Substitutions in an antibody Fv directed against ApaG

The target is the Co2+/Mg2+ efflux protein ApaG from Flavobacteriaceae. The site consists of β-strands and adjoining loops, with a mixture of charged, polar and hydrophobic side chains.

Target sequence: MTEATTQGIKISVNTVFCGVQERNQQKHYLYDYYISIENLSPYTVQLFSRHWEIYDSLNHTEIVEGEGVIGIQPILKSGEKHAYKSHCILLSNCGSMKGYYTMLNLDDKKTFRVAVPSFQLQTKSIMN

Starting Fv: VH: QVQLQESGPGLVKPSETLSLTCTVSGFSVSRYSLHWVRQAPGKGLEWLGVILISGITFYNTPFTSRLTISVDTSKNQFSLKLSSVTAADTAVYYCARGGNTYFAHWGQGTLVTVSS VL: EIVLTQSPDFQSVTPKEKVTITCRASQSVSNSLHWYQQKPDQSPKLLIKHATTLASGIPSRFSGSGSGTDFTLTINSLEAEDAATYYCQQLYKIPLTFGQGTKLEIK

This is the structural model for those sequences.
């Protein structure tokens, strides 16, 4: 588990290697990642968007950006949590992700970024 | 597949209320912040306001007393009402989905003319 | 309120030339500055997000630069279809604001 806190917003990430699929003679390595977002600040915030940088040792670095998370822009009052699961597919058995969420602080009406710490996407068997 | 479309009367008399509806598909109005933007003929873009998923609204300063943005979840629509209109409110009105600090998804726009 | 001032207001340009449009913010918006293209009778189209990143499907002749208060949109080797009005926009802080626009015409 990898964790980081930015301006009172705690991000926790766990990953699971899900297996390999082969399509058109190309291996695809499947990973799930589980994210917990906890508002430890005294403010109410809304998550607007996500930004991912995906490193794949057999592919160029890919940028994925999207509105909300899993079809919603959640609002978190002080002390509230939001958790979700998503997927990443790599061409290699070794990669990583990092990124940030863009959020709105409803008290001062400013947007701010919450870092997602770099986390590994690997099978372990090749790293030996 | 995200689509937004404005609808409503194209002509409104001065002093009356301008009322527009944005019908959306490909997402739920209950899950995203929703914006209205307008553009007077030959002029620039002007942000009117936003409604957040909590129902909290922020309106641009000139419109705080006249503007209402609301959501109808059952119809997957959100709406704009602008009271006490004058000729200065003649514009193309756009709805847009919020989702970042920019707008990737806009309606086609609808012209509203304020004239007697 | 954060005011965005574009320059120039209007420019008549020859195809294949390089075009530069600037946007200046009255206070820092970090990189939360975006560029749109709007053709007559159309809704605005996102061109550049986060000051420098091309939106999906936008030709590589478009580029953006800057951070903080000073931003530039560049069109390398202008094409006839690029005749449009261009806007910068911020949502670093509410209220959301646009620049006044820059109209490009083809000679």
């Amino acid at each position: 588990m990898t964790e980081a806190t930015t301006q009172g917003i705690k991000i926790s990430v766990n990953t699971v290697f899900c297996g390999v699929q082969e399509r058109n003679q190309q291996k695809h390595y499947l990973y799930d990642y589980y994210i917990s977002i906890e508002n430890l600040s005294p403010y109410t915030v809304q998550l607007f968007s996500r930004h991912w940088e995906i490193y794949d040792s057999l592919n160029h670095t890919e940028i994925v950006e999207g509105e909300g998370v899993i079809g919603i822009q959640p609002i978190l009052k002080s002390g509230e949590k939001h958790a979700y699961k998503s997927h990443c597919i790599l061409l290699s058995n070794c990669g990583s992700m990092k990124g940030y969420y863009t959020m709105l602080n409803l008290d001062d009406k400013k947007t701010f970024r919450v870092a997602v710490p770099s986390f590994q996407l690997q099978t372990k068997s090749i790293m030996n | 597949q995200v689509q937004l479309q404005e609808s409503g009367p194209g002509l409104v008399k001065p002093s009356e209320t301008l009322s527009l509806t944005c019908t959306v598909s490909g997402f739920s109005v209950s899950r995203y912040s929703l914006h209205w933007v307008r553009q007077a003929p030959g002029k620039g873009l002007e942000w009117l306001g936003v409604i957040l998923i909590s129902g909290i609204t922020f309106y641009n300063t000139p419109f705080t007393s006249r503007l209402t943005i609301s959501v109808d979840t059952s119809k997957n629509q959100f709406s704009l009402k602008l009271s006490s209109v004058t000729a200065a409110d003649t514009a193309v009105y756009y709805c847009a989905r919020g989702g970042n600090t920019y707008f990737a998804h806009w309606g086609q726009g609808t012209l509203v003319t304020v004239s007697s | 309120e954060i005011v965005l001032t574009q320059s120039p207001d209007f420019q008549s340009v020859t195809p294949k030339e390089k075009v530069t449009i600037t946007c200046r913010a009255s206070q820092s918006v970090s990189n939360s500055l975006h560029w749109y293209q709007q053709k007559p009778d159309q809704s605005p189209k996102l061109l550049i997000k986060h000051a420098t990143t091309l939106a999906s499907g936008i030709p590589s002749r478009f580029s953006g630069s800057g951070s903080g208060t000073d931003f530039t949109l560049t069109i390398n080797s202008l094409e006839a279809e690029d005749a449009a009005t261009y806007y910068c926009q911020q949502l670093y802080k509410i209220p959301l604001t646009f620049g006044q626009g820059t109209k490009l015409e083809i000679k």

All structures and outcomes described here are computational predictions that have not been verified by experiment. Numbering is sequential along each chain. Antibody residues are marked heavy or light, and all others belong to the target.

In the starting design, heavy Arg31, Tyr32 and Ser33 meet the target loop around Gln73, and heavy Arg97 forms a salt bridge with Glu67. Heavy Tyr102, light Lys49 and light His50 surround Glu65, while CDR-L3 runs along Lys109 to Thr111.

The first mutant combines heavy G99Y and light Y92L, and its predicted binding strength is far lower than that of the starting design. Heavy Gly99 in CDR-H3 originally lies close to Phe48, Ser49 and Glu67, and light Tyr92 hydrogen-bonds to Thr111 through its backbone. The mutant cannot be placed reliably, so crowding by the new tyrosine is only a possible cause.

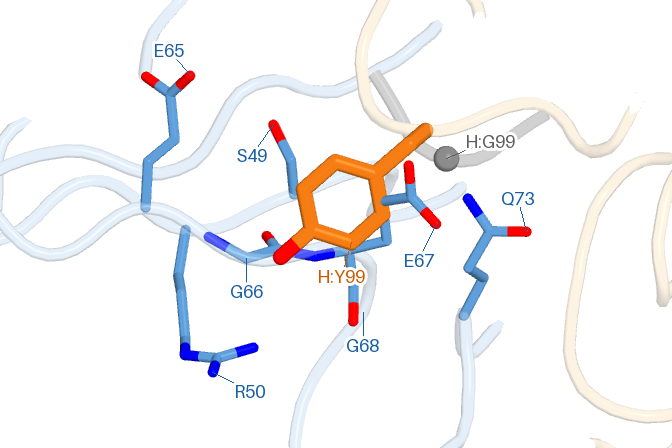
Heavy G99Y overlaid on the earlier pose near Ser49, Glu65 and Glu67, with the old side chain gray, the new one orange and target residues blue. Dashes in these pictures mark polar contacts in a single prediction; the description keeps to bonds found in a majority of the models.

Following heavy G99E and T101N, the target is expected to be bound far more weakly than by the starting design. Heavy Thr101 originally rests against Thr111, but the new contacts are uncertain. A glutamate replacing heavy Gly99 could be repelled by Glu67.

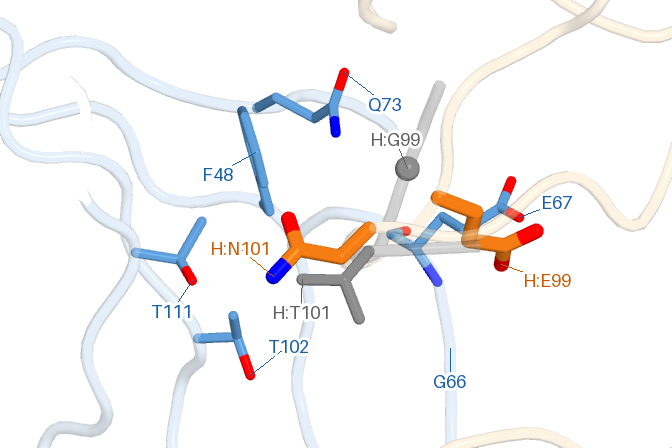
Heavy G99E and T101N overlaid on the earlier pose, with Phe48, Glu67 and Thr111.

With heavy R31N and G99R, the modelled Fv appears to bind much less tightly, and no dependable pose emerges. The shorter asparagine may give up the packing of heavy Arg31 against Gly71 and Ile72. Arginine at heavy position 99 would complement Glu67 in charge, which suggests that size or backbone flexibility also matters there.

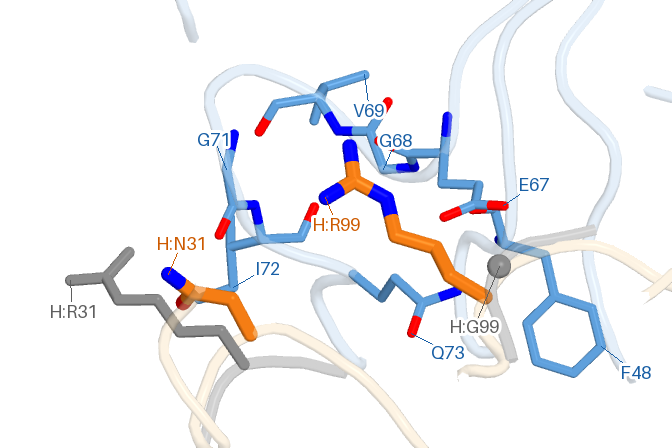
Heavy R31N and G99R overlaid on the earlier pose, with Glu67, Gly71 and Ile72.

The mutant with heavy S33Q, light L91Y and light I94W is predicted to underperform the starting design by a wide margin. All the original residues make backbone hydrogen bonds to the target, and light Ile94 also lies against Leu104 and Lys109. Larger side chains may disturb this close approach, although the mutant's placement is too uncertain to tell.

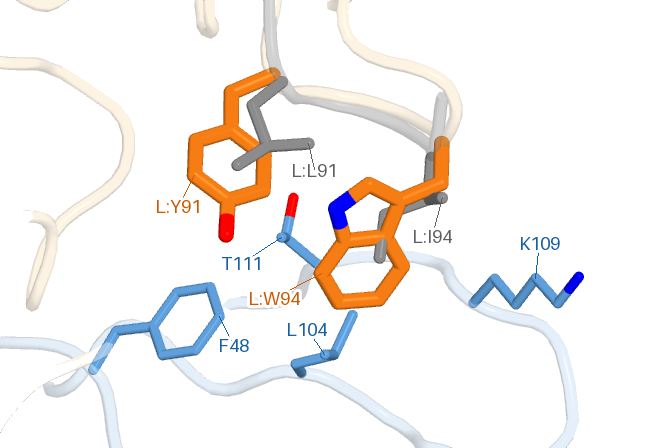
Light I94W and L91Y overlaid on the earlier pose, with Phe48, Leu104, Lys109 and Thr111.

The Fv bearing heavy G98S and light I94F is computed to engage the target far more tightly than the starting design does. Heavy Ser98 hydrogen-bonds to Glu67, which the glycine only grazes. Light Phe94 keeps the isoleucine's contacts with Leu104 and Lys109, and its ring may cover their nonpolar surfaces more fully. Either substitution could be responsible, and both are carried forward.

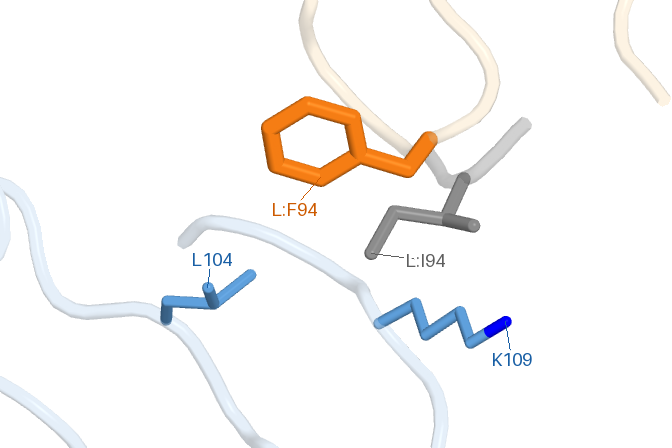
Light I94F beside Leu104 and Lys109.

Predicted binding strength for the heavy S33H and I56F mutant is far below that of the best design so far. In that design, heavy Ser33 bonds to Glu67 through both backbone and side chain, whereas histidine instead engages Phe48. Heavy Phe56 makes fuller contact with Ile75 and Leu106 than the isoleucine does, which apparently cannot offset the lost bonds.

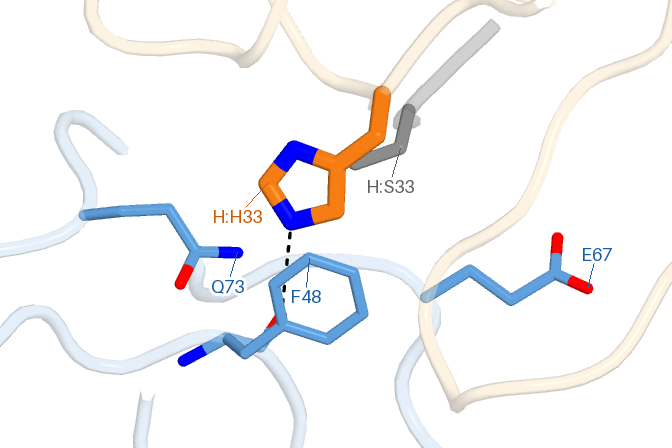
Heavy S33H with Phe48, Glu67 and Gln73.

Following heavy G99E, light K49R and light F94Y, the target should, by prediction, be bound much less well than by the best design so far. Light Arg49 turns a marginal contact with Glu65 into a salt bridge, and light Tyr94 preserves the phenylalanine's contacts. Heavy Glu99, like the glycine, only brushes Ser49 and Glu67. The contacts do not explain the loss, although repulsion from Glu67 is plausible.

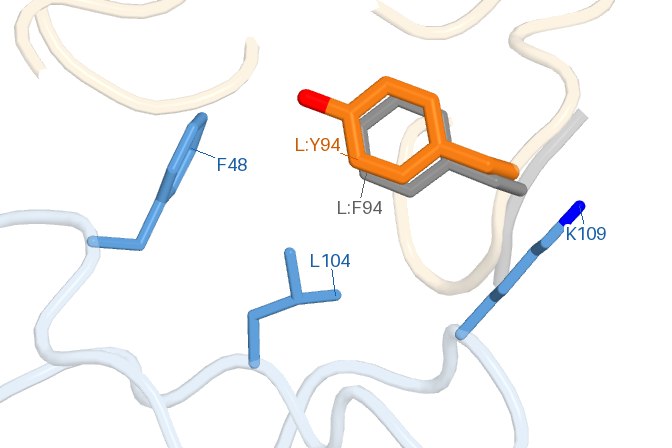
Light F94Y with Phe48, Leu104 and Lys109.

With heavy L52F and I53M, the Fv appears in the model to bind more tightly. In CDR-H2, heavy Phe52 extends the leucine's contact with Phe48 to Gln46 and Leu104. Heavy Met53 retains the backbone bond to Gln73, and its longer, flexible side chain also reaches Glu67 and Ile72. Heavy Ser33 gains a bond to Gln73, and heavy Thr101 meets Phe48. Broader packing probably helps, and both substitutions are kept.

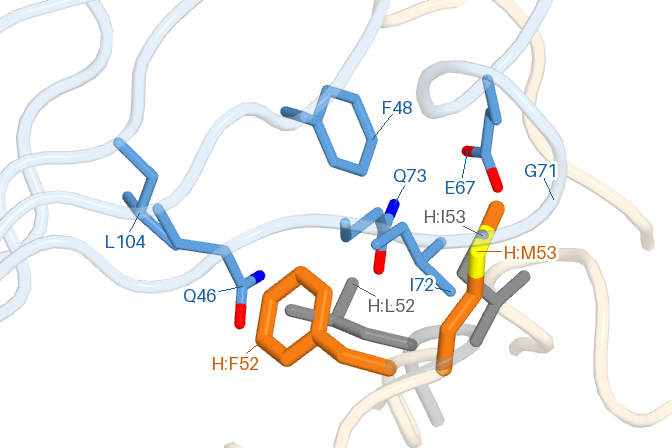
Heavy L52F and I53M among Gln46, Phe48, Glu67, Ile72, Gln73 and Leu104.

The mutant with heavy S33L and G99H is expected to fall far short of the best design so far. Its position on the target is unresolved. Leucine lacks the hydroxyl through which heavy Ser33 bonds to Glu67 and Gln73, and histidine may be too bulky where heavy Gly99 approaches Phe48 and Glu67.

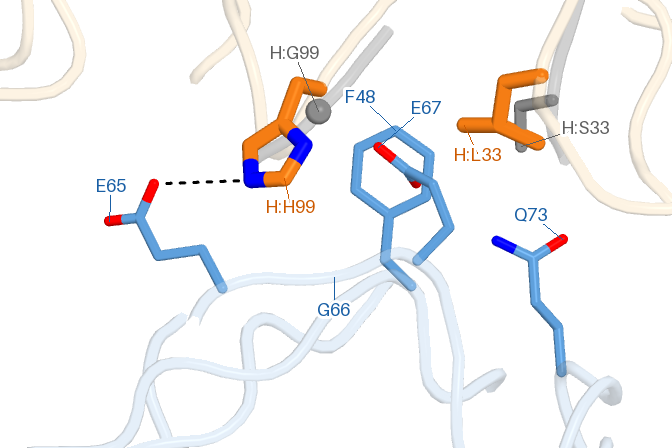
Heavy S33L and G99H near Phe48, Glu67 and Gln73.

The Fv bearing heavy M53Q, heavy S98H and light H50Y is predicted to engage the target far less tightly than the best design so far. Heavy Gln53 loses the methionine's packing, heavy His98 trades a bond to Glu67 for contact with Phe48, and light Tyr50 forfeits the histidine's bonds to Glu65 and Arg113. Heavy Ser33 and Ser54 also release Glu67 and Gln46, respectively. A regained salt bridge between heavy Arg97 and Glu67 seems insufficient compensation.

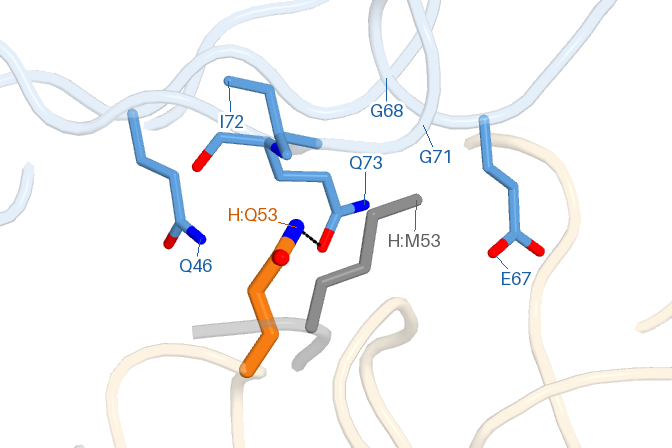
Heavy M53Q with Gln46, Glu67, Ile72 and Gln73.

Computed binding strength for the heavy S33W, F52G and G99S mutant is much lower than for the best design so far. Heavy Trp33 exchanges the serine's bonds to Glu67 for packing against Phe48, Gln73 and Leu104, while heavy Gly52 retains none of the phenylalanine's contacts. Heavy Ser99 gains a bond to Glu67, but heavy Met53 loses its Glu67 contact and its bond to Gln73, suggesting a loosened CDR-H2.

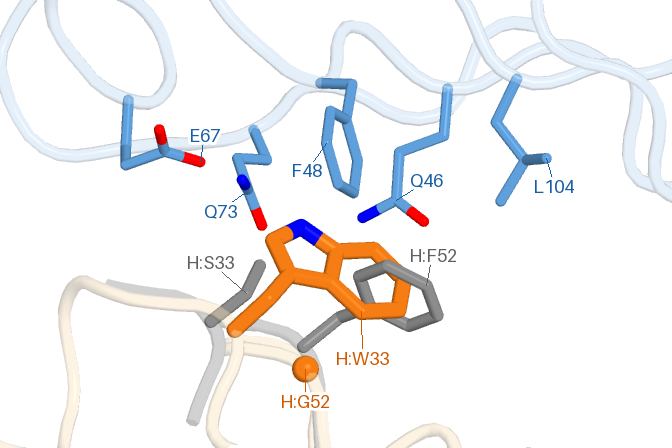
Heavy S33W and F52G with Gln46, Phe48, Glu67, Gln73 and Leu104.

Following heavy F52L, S98G and A104D, the target is predicted to be bound better than by the best design so far. The first two substitutions restore starting residues, reducing packing around Phe48 and removing a bond to Glu67. Neither alanine nor aspartate at heavy position 104 makes a lasting target contact. Elsewhere, heavy Ile56 settles against Leu106 and light His50 against Glu65, while other contacts are lost. These changes do not readily explain the gain, which might reflect an indirect effect on CDR-H3 shape. All three substitutions are carried forward.

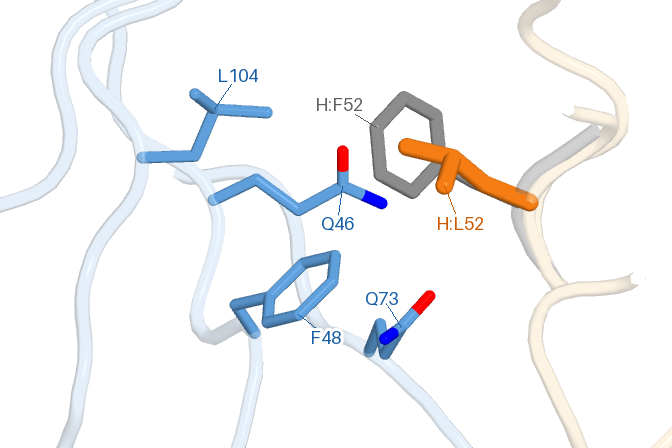
Heavy F52L near Gln46, Phe48, Gln73 and Leu104.

With heavy S33R and L52Q, the modelled Fv appears to bind far less tightly. Heavy Arg33 replaces the serine's hydrogen bonds to Glu67 with a salt bridge, and heavy Gln52 bonds to Gln46, which the leucine only skims. However, heavy Met53 and Ser54 lose their bonds to Gln73 and Gln46, and heavy Ile56 leaves Leu106. The new polar pairings may come at the cost of the fit of CDR-H2.

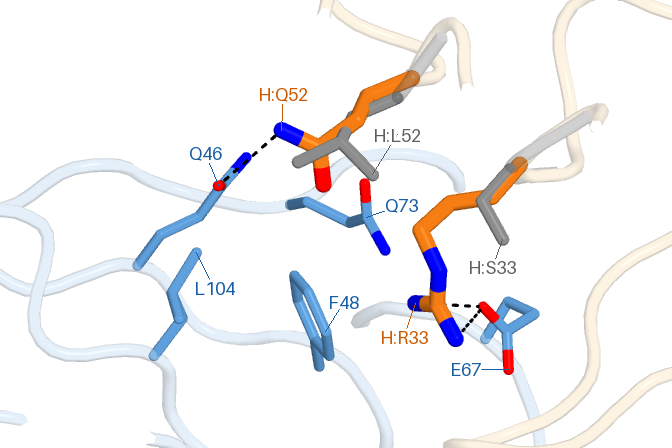
Heavy S33R and L52Q with Gln46, Phe48, Glu67 and Gln73.

The mutant with heavy G99K and light N31Y is computed to underperform the best design so far. Light Tyr31, like the asparagine, scarcely reaches Arg113. Unlike the glycine, heavy Lys99 lies against Glu65, but neighbouring heavy Asn100 loses its bonds to Glu65 and target Tyr100, a likely source of the decline.

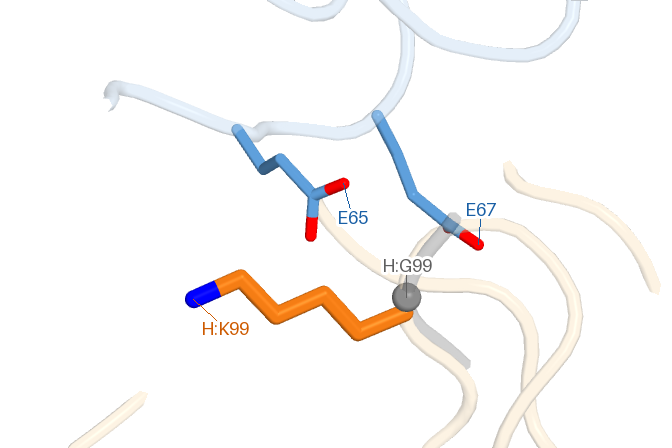
Heavy G99K beside Glu65 and Glu67.

The Fv bearing heavy G98K and light K93G is expected to engage the target much less tightly than the best design so far, and it has no reliable pose. Lysine may not fit where heavy Gly98 approaches Glu67. Removing the light Lys93 side chain would also sacrifice packing against Lys110 and could make CDR-L3 more mobile.

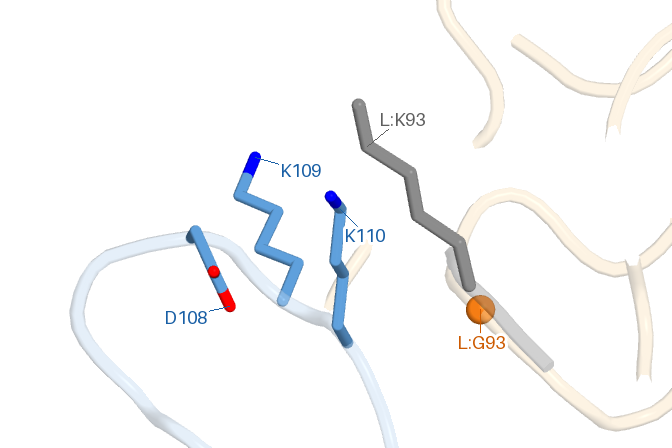
Light K93G overlaid on the earlier pose, with Asp108, Lys109 and Lys110.

The best design overall differs from the start by heavy I53M, heavy A104D and light I94F, and is predicted to bind far more tightly.

Final Fv: VH: QVQLQESGPGLVKPSETLSLTCTVSGFSVSRYSLHWVRQAPGKGLEWLGVILMSGITFYNTPFTSRLTISVDTSKNQFSLKLSSVTAADTAVYYCARGGNTYFDHWGQGTLVTVSS VL: EIVLTQSPDFQSVTPKEKVTITCRASQSVSNSLHWYQQKPDQSPKLLIKHATTLASGIPSRFSGSGSGTDFTLTINSLEAEDAATYYCQQLYKFPLTFGQGTKLEIK

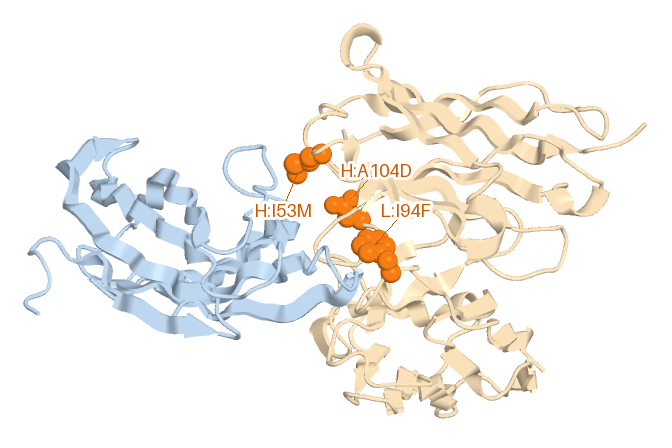
The final complex, with the target pale blue, the Fv pale orange and side chains that differ from the start as orange spheres.

The predictions favor a binder that offers polar partners to the target's Glu65 and Glu67 and nonpolar packing nearby. Heavy Ser33 serves Glu67, while heavy Asn100, heavy Tyr102, light Lys49 and light His50 serve Glu65. The CDR-L3 backbone bonds to Lys109 and Thr111, and the aromatic light Phe94 and heavy Phe58 cover Leu104 and Lys109. In CDR-H2, the favored pattern is a hydrophobic residue at heavy 52, a flexible methionine at heavy 53 against Ile72 and Gln73, and heavy Ser54 bonded to Gln46. Aspartate at heavy 104 accompanies the best result without a steady target contact.

Because no substitution is tested alone, individual preferences remain inferences. On that basis, the predictions favor keeping glycine at heavy 99 and glycine or serine at heavy 98, and avoiding both larger residues at heavy 33 and new contacts that displace the hydrogen bonds of neighbouring residues.